# Redesigning a minibinder against the copper-sensing repressor CsoR

This site on CsoR, a copper-sensing transcriptional repressor from Actinomycetota, poses a mixed chemical problem. Its helices expose a long stretch of leucine, methionine, valine and alanine, interrupted and bordered by polar and charged groups. A binder has to cover the greasy surface while leaving those groups either a partner or access to water.

Target sequence: MTTDETATARDHAGGGHTGHGYLPEKDKFIRRLKLIEGQARGLQRMVEQEAYCIDILTQVSAMTKALESVGLGLLHDHMNHCVVEAARESDEAAAAKVDEAMKAITRLVKS

Starting binder, a helical protein of 68 residues: GEEELEKKLEEVAEKAEEGDPDAVEEEYELRKIYLKLQAKKVLEKALKINPKKFAFIYNKTKYELFGQ

All structures and binding outcomes described here came from a prediction model, and none was measured. Each mutant was made from, and compared with, the best design up to that point, called the parent sequence.

1. E27→T underperformed badly in silico. In the parent sequence, this glutamate on the binder's second helix formed a salt bridge with target R32 and lay against target S69. The mutant could not be placed reliably on the target, perhaps because a short, neutral threonine cannot replace that charge pair.

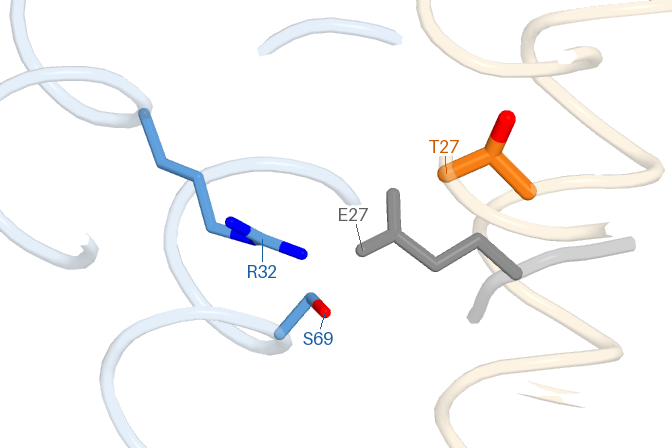
E27→T near target R32 and S69, with the old side chain in gray, the new one in orange and target residues in blue. These views use one predicted model apiece and draw its polar contacts as dashes; the text follows the consensus of the predictions, so the two can differ.

2. V42→L with K53→R left the prediction about level, and neither was kept. On the second helix, leucine still touched target M79 and V83 but lost M102. On the third, arginine exchanged lysine's hydrogen bonds to the backbone of target S90 and D91 for a salt bridge with target E92. The mutations may each have been neutral, or may have offset one another.

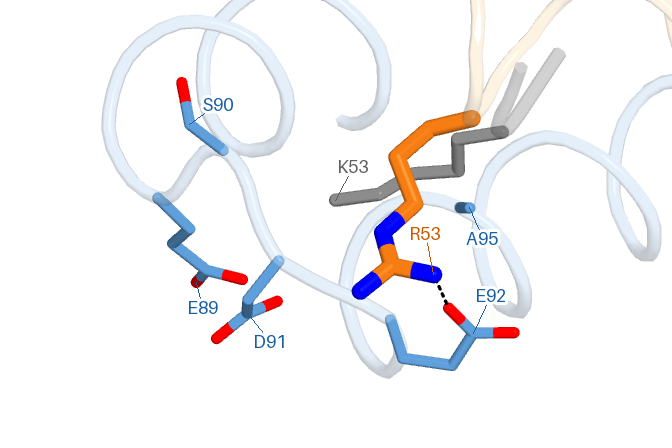
K53→R beside target S90, D91, E92 and A95.

3. I49→R was favored by the calculation and entered the parent sequence. Isoleucine, at the end of the second helix, had simply rested against target A87. Arginine hydrogen-bonded to the backbone of target A86 and E89 and formed a salt bridge with target D91, while binder Q38 gained a hydrogen bond to target N80. A long, positive hydrogen-bond donor probably suits this spot, where a target helix gives way to an acidic loop.

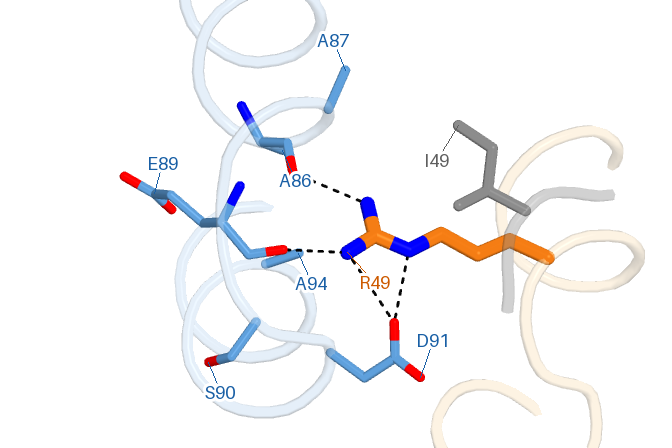
I49→R among target A86, A87, E89 and D91.

4. Y34→F made no appreciable difference to the model and was not retained. Either ring, projecting from the second helix, leaned on target H76, suggesting that the tyrosine hydroxyl contributed little.

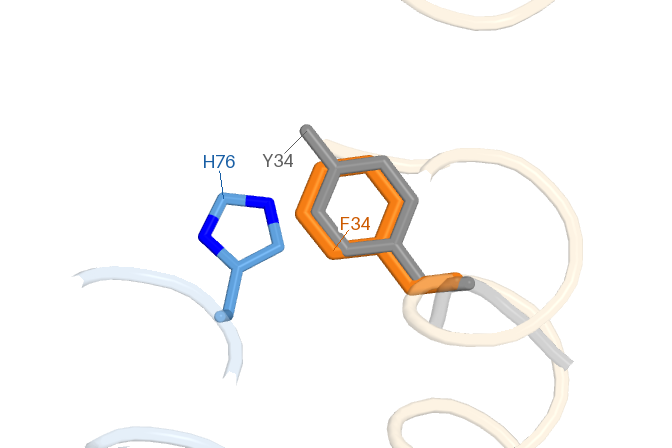
Y34→F next to target H76.

5. L65→Y was far less likely to bind, by the model. Leucine near the end of the third helix had nestled against target T106 and V109. No dependable arrangement emerged for the mutant, so its contacts are unknown, but a large, rigid ring may not fit where the aliphatic side chain did.

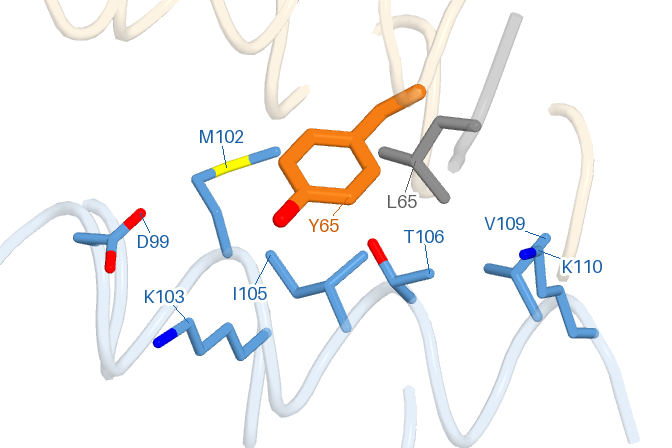
L65→Y facing target I105, T106 and V109.

6. With Q38→R, the modelled interface deteriorated. Glutamine, in the middle of the second helix, had touched target H76 and M79 and hydrogen-bonded to target N80 and the H76 backbone. Arginine still reached H76 and N80 but lost the backbone bond and the M79 contact. Its bulky charged tip may have kept it from settling against the methionine.

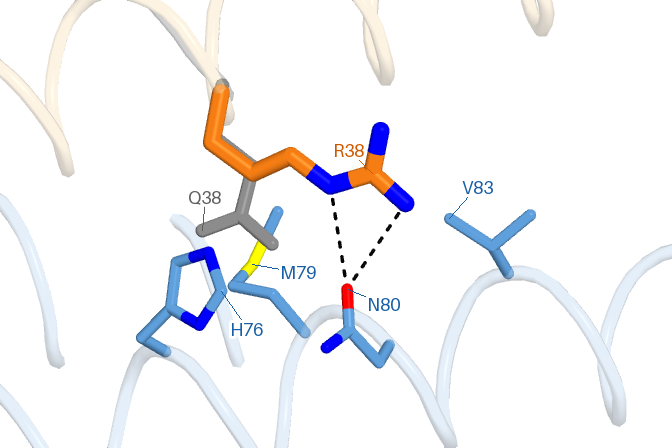
Q38→R near target H76, M79 and N80.

7. F54→L with K60→A, both on the third helix, was strongly disfavored by the calculation. Phenylalanine had covered target A94, A95 and V98, whereas lysine sat near the like charge of target K103. The mutant gave no trustworthy complex. Losing the broad ring over those small nonpolar residues is a plausible cause, although neither mutation was tested alone.

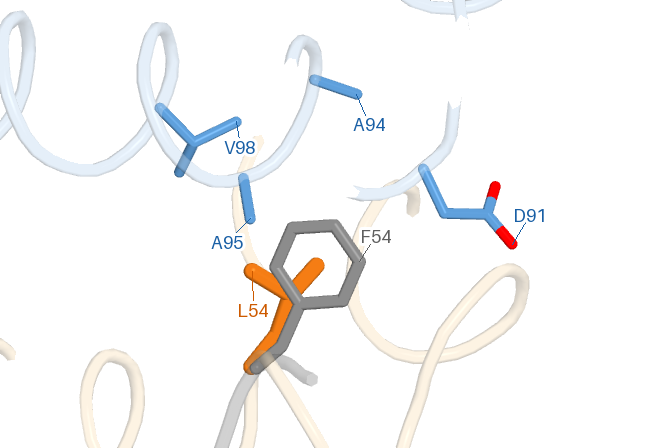
F54→L opposite target A94, A95 and V98.

8. E27→D with A39→R was expected to be a much weaker binder. The model found no convincing placement, and either mutation could have been responsible. Aspartate keeps the charge that paired with target R32 but has less reach. Arginine puts a long, charged chain where a small alanine on the second helix had fitted against target M102.

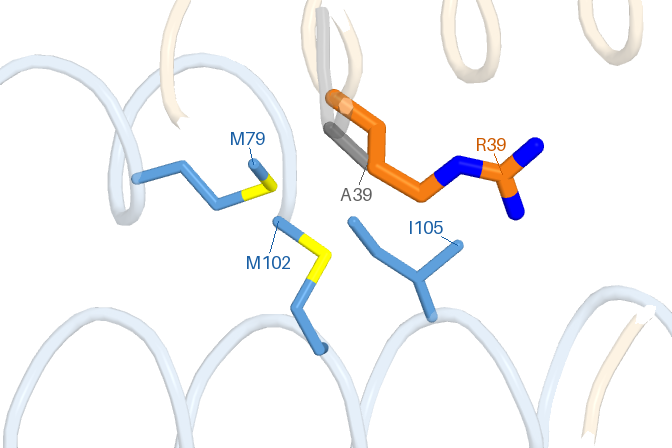
A39→R near target M79, M102 and I105.

9. V42→H underperformed the parent sequence in silico. Histidine kept valine's contacts with target M79 and V83, lost M102 and hydrogen-bonded to target N80, while binder Q38 lost its own bond to N80. Leucine had also given up M102 in mutant 2 without a net penalty, so the likelier problem was a polar ring in a greasy patch, or competition for N80.

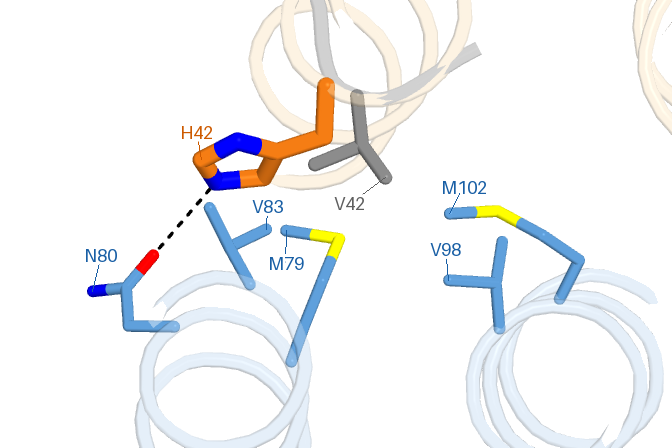
V42→H among target M79, N80, V83 and M102.

10. R49→H with E64→D was less likely to bind, by the model. Histidine made no lasting contact, giving up arginine's backbone hydrogen bonds and its salt bridge with target D91. Aspartate on the third helix touched target T106 as glutamate had. The contacts point to position 49 as the cause, though the paired mutations leave that an inference.

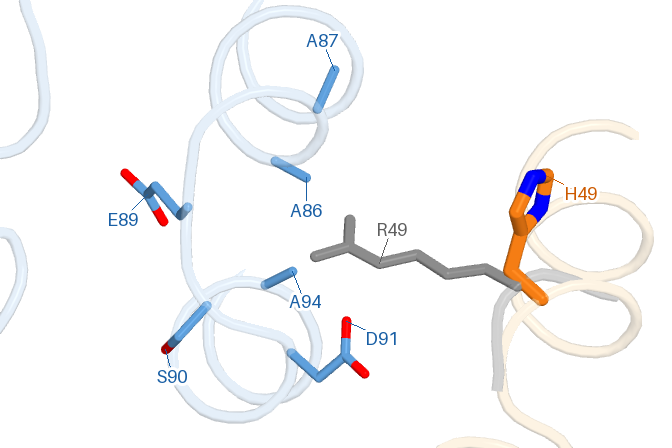
R49→H beside target A86, E89 and D91.

11. With L35→I, the modelled interface improved, and the mutation was carried forward. Isoleucine on the second helix retained leucine's contacts with target L75, H76 and I105 and also reached L72. Meanwhile, binder K32 and K36 lost touch with target L72 and V109, respectively. Since the two isomers are similarly hydrophobic, the gain probably came from shape.

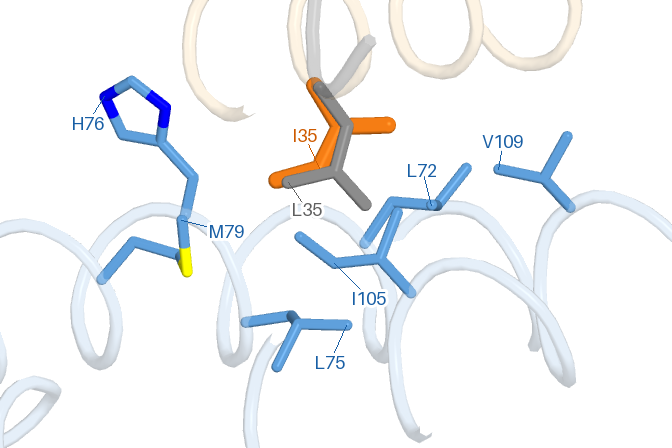
L35→I facing target L72, L75, H76 and I105.

12. Q38→K performed on a par with the parent sequence in silico and was set aside. Lysine lost the hydrogen bond to the target H76 backbone but still touched H76 and M79 and bonded to N80. This suggests that arginine's earlier penalty reflected its shape or the lost M79 contact more than its charge.

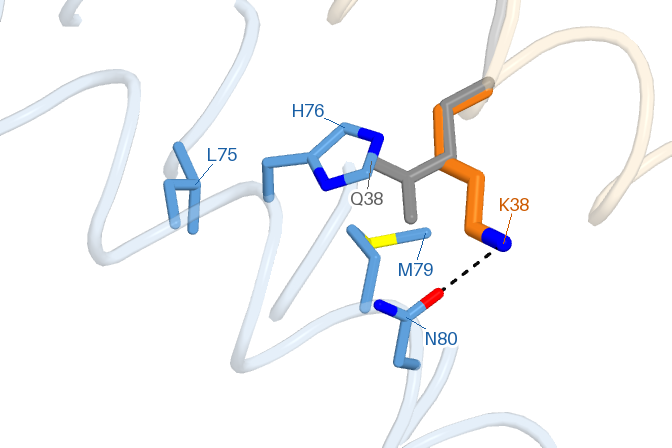
Q38→K near target H76, M79 and N80.

13. F56→E with E64→D outperformed the parent sequence in silico, and both were kept. Position 56 on the third helix had no persistent target contact before or after, and either acid at 64 touched target T106. The contacts do not explain the gain, and neither mutation can be credited alone.

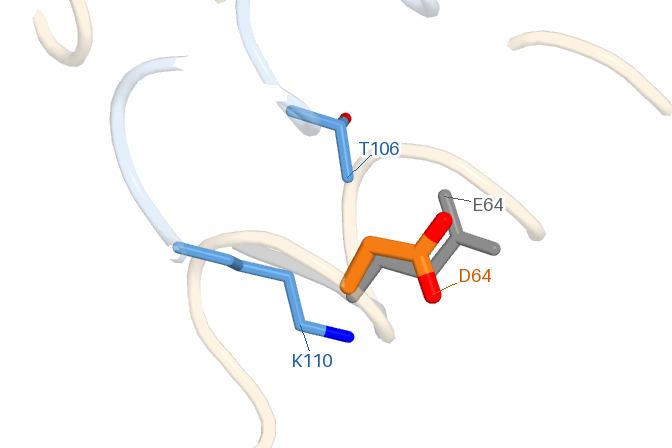
E64→D beside target T106 and K110.

14. I35→M was neither favored nor disfavored by the calculation, so isoleucine stayed. Methionine kept all of isoleucine's neighbors and extended to target M79 and V109. The wider reach brought no benefit, possibly because holding a flexible side chain still has its own cost.

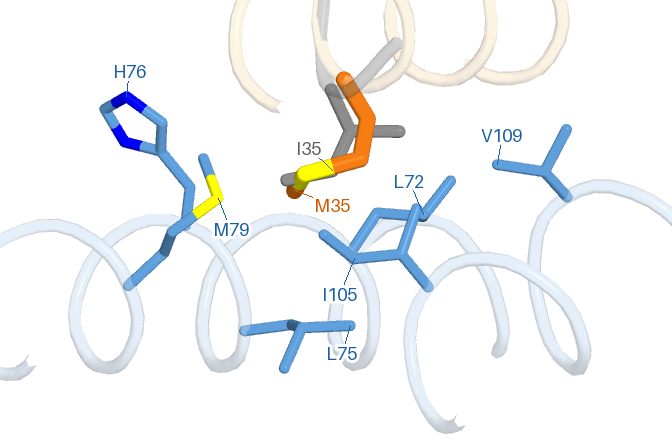
I35→M among target L72, L75, H76, M79, I105 and V109.

15. Y34→Q left predicted binding essentially unchanged and was not adopted. Glutamine lay against target H76 as tyrosine had, and binder Q38 regained a hydrogen bond to the H76 backbone. An aromatic ring appeared unnecessary here.

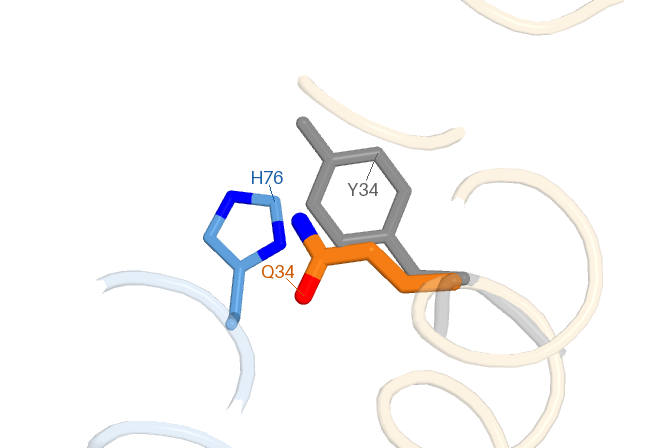
Y34→Q next to target H76.

16. Y34→Q with Q38→L also came out about even in the calculation, leaving the parent sequence in place. Binder Q34 again touched target H76. Leucine at 38 gave up the hydrogen bond to target N80 but kept the M79 contact and added H76, so nonpolar contact may have substituted for the polar bond.

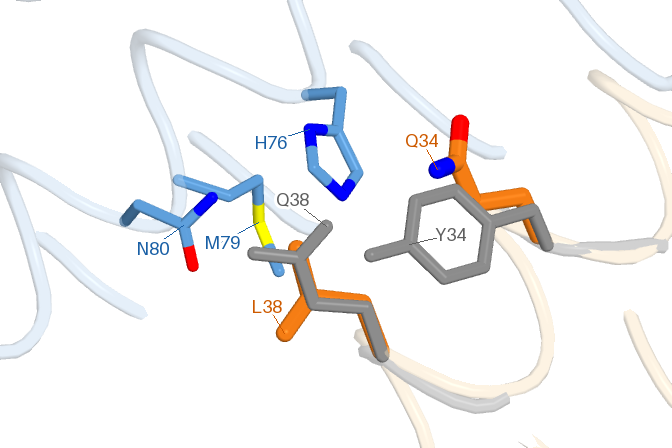
Q38→L and Y34→Q near target H76, M79 and N80.

The best design overall carried L35→I, I49→R, F56→E and E64→D. It was expected to be a far stronger binder than the starting design, and its interface was modelled with confidence.

Final sequence: GEEELEKKLEEVAEKAEEGDPDAVEEEYELRKIYIKLQAKKVLEKALKRNPKKFAEIYNKTKYDLFGQ

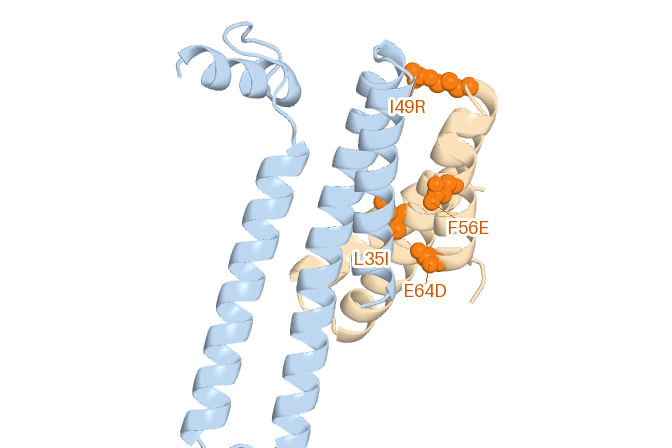
The whole final complex, with the target in pale blue, the binder in pale orange and the side chains that differ from the start as orange spheres.

For this target, the predictions favor a nonpolar center with well-fitted side chains. Binder position 35 suits isoleucine or methionine against target L72, L75 and I105. Binder A39, V42 and L43 gather around target M102, binder F54 covers target A94, A95 and V98, and binder L65 meets target T106 and V109. Position 38 accepts glutamine, lysine or leucine, all of which reach target M79, and position 34 is similarly tolerant.

At the edges, the predictions favor long side chains of complementary charge, notably glutamate at 27 facing target R32 and arginine at 49 engaging target D91 and the nearby backbone. Acids at 56 and 64 are favored as a pair, for unclear reasons. The calculations argue against threonine at 27, arginine at 38, histidine at 42 and tyrosine at 65. Less certainly, because these came only in paired mutations, they also discourage a large charged residue at 39, histidine at 49 and removal of the ring at 54.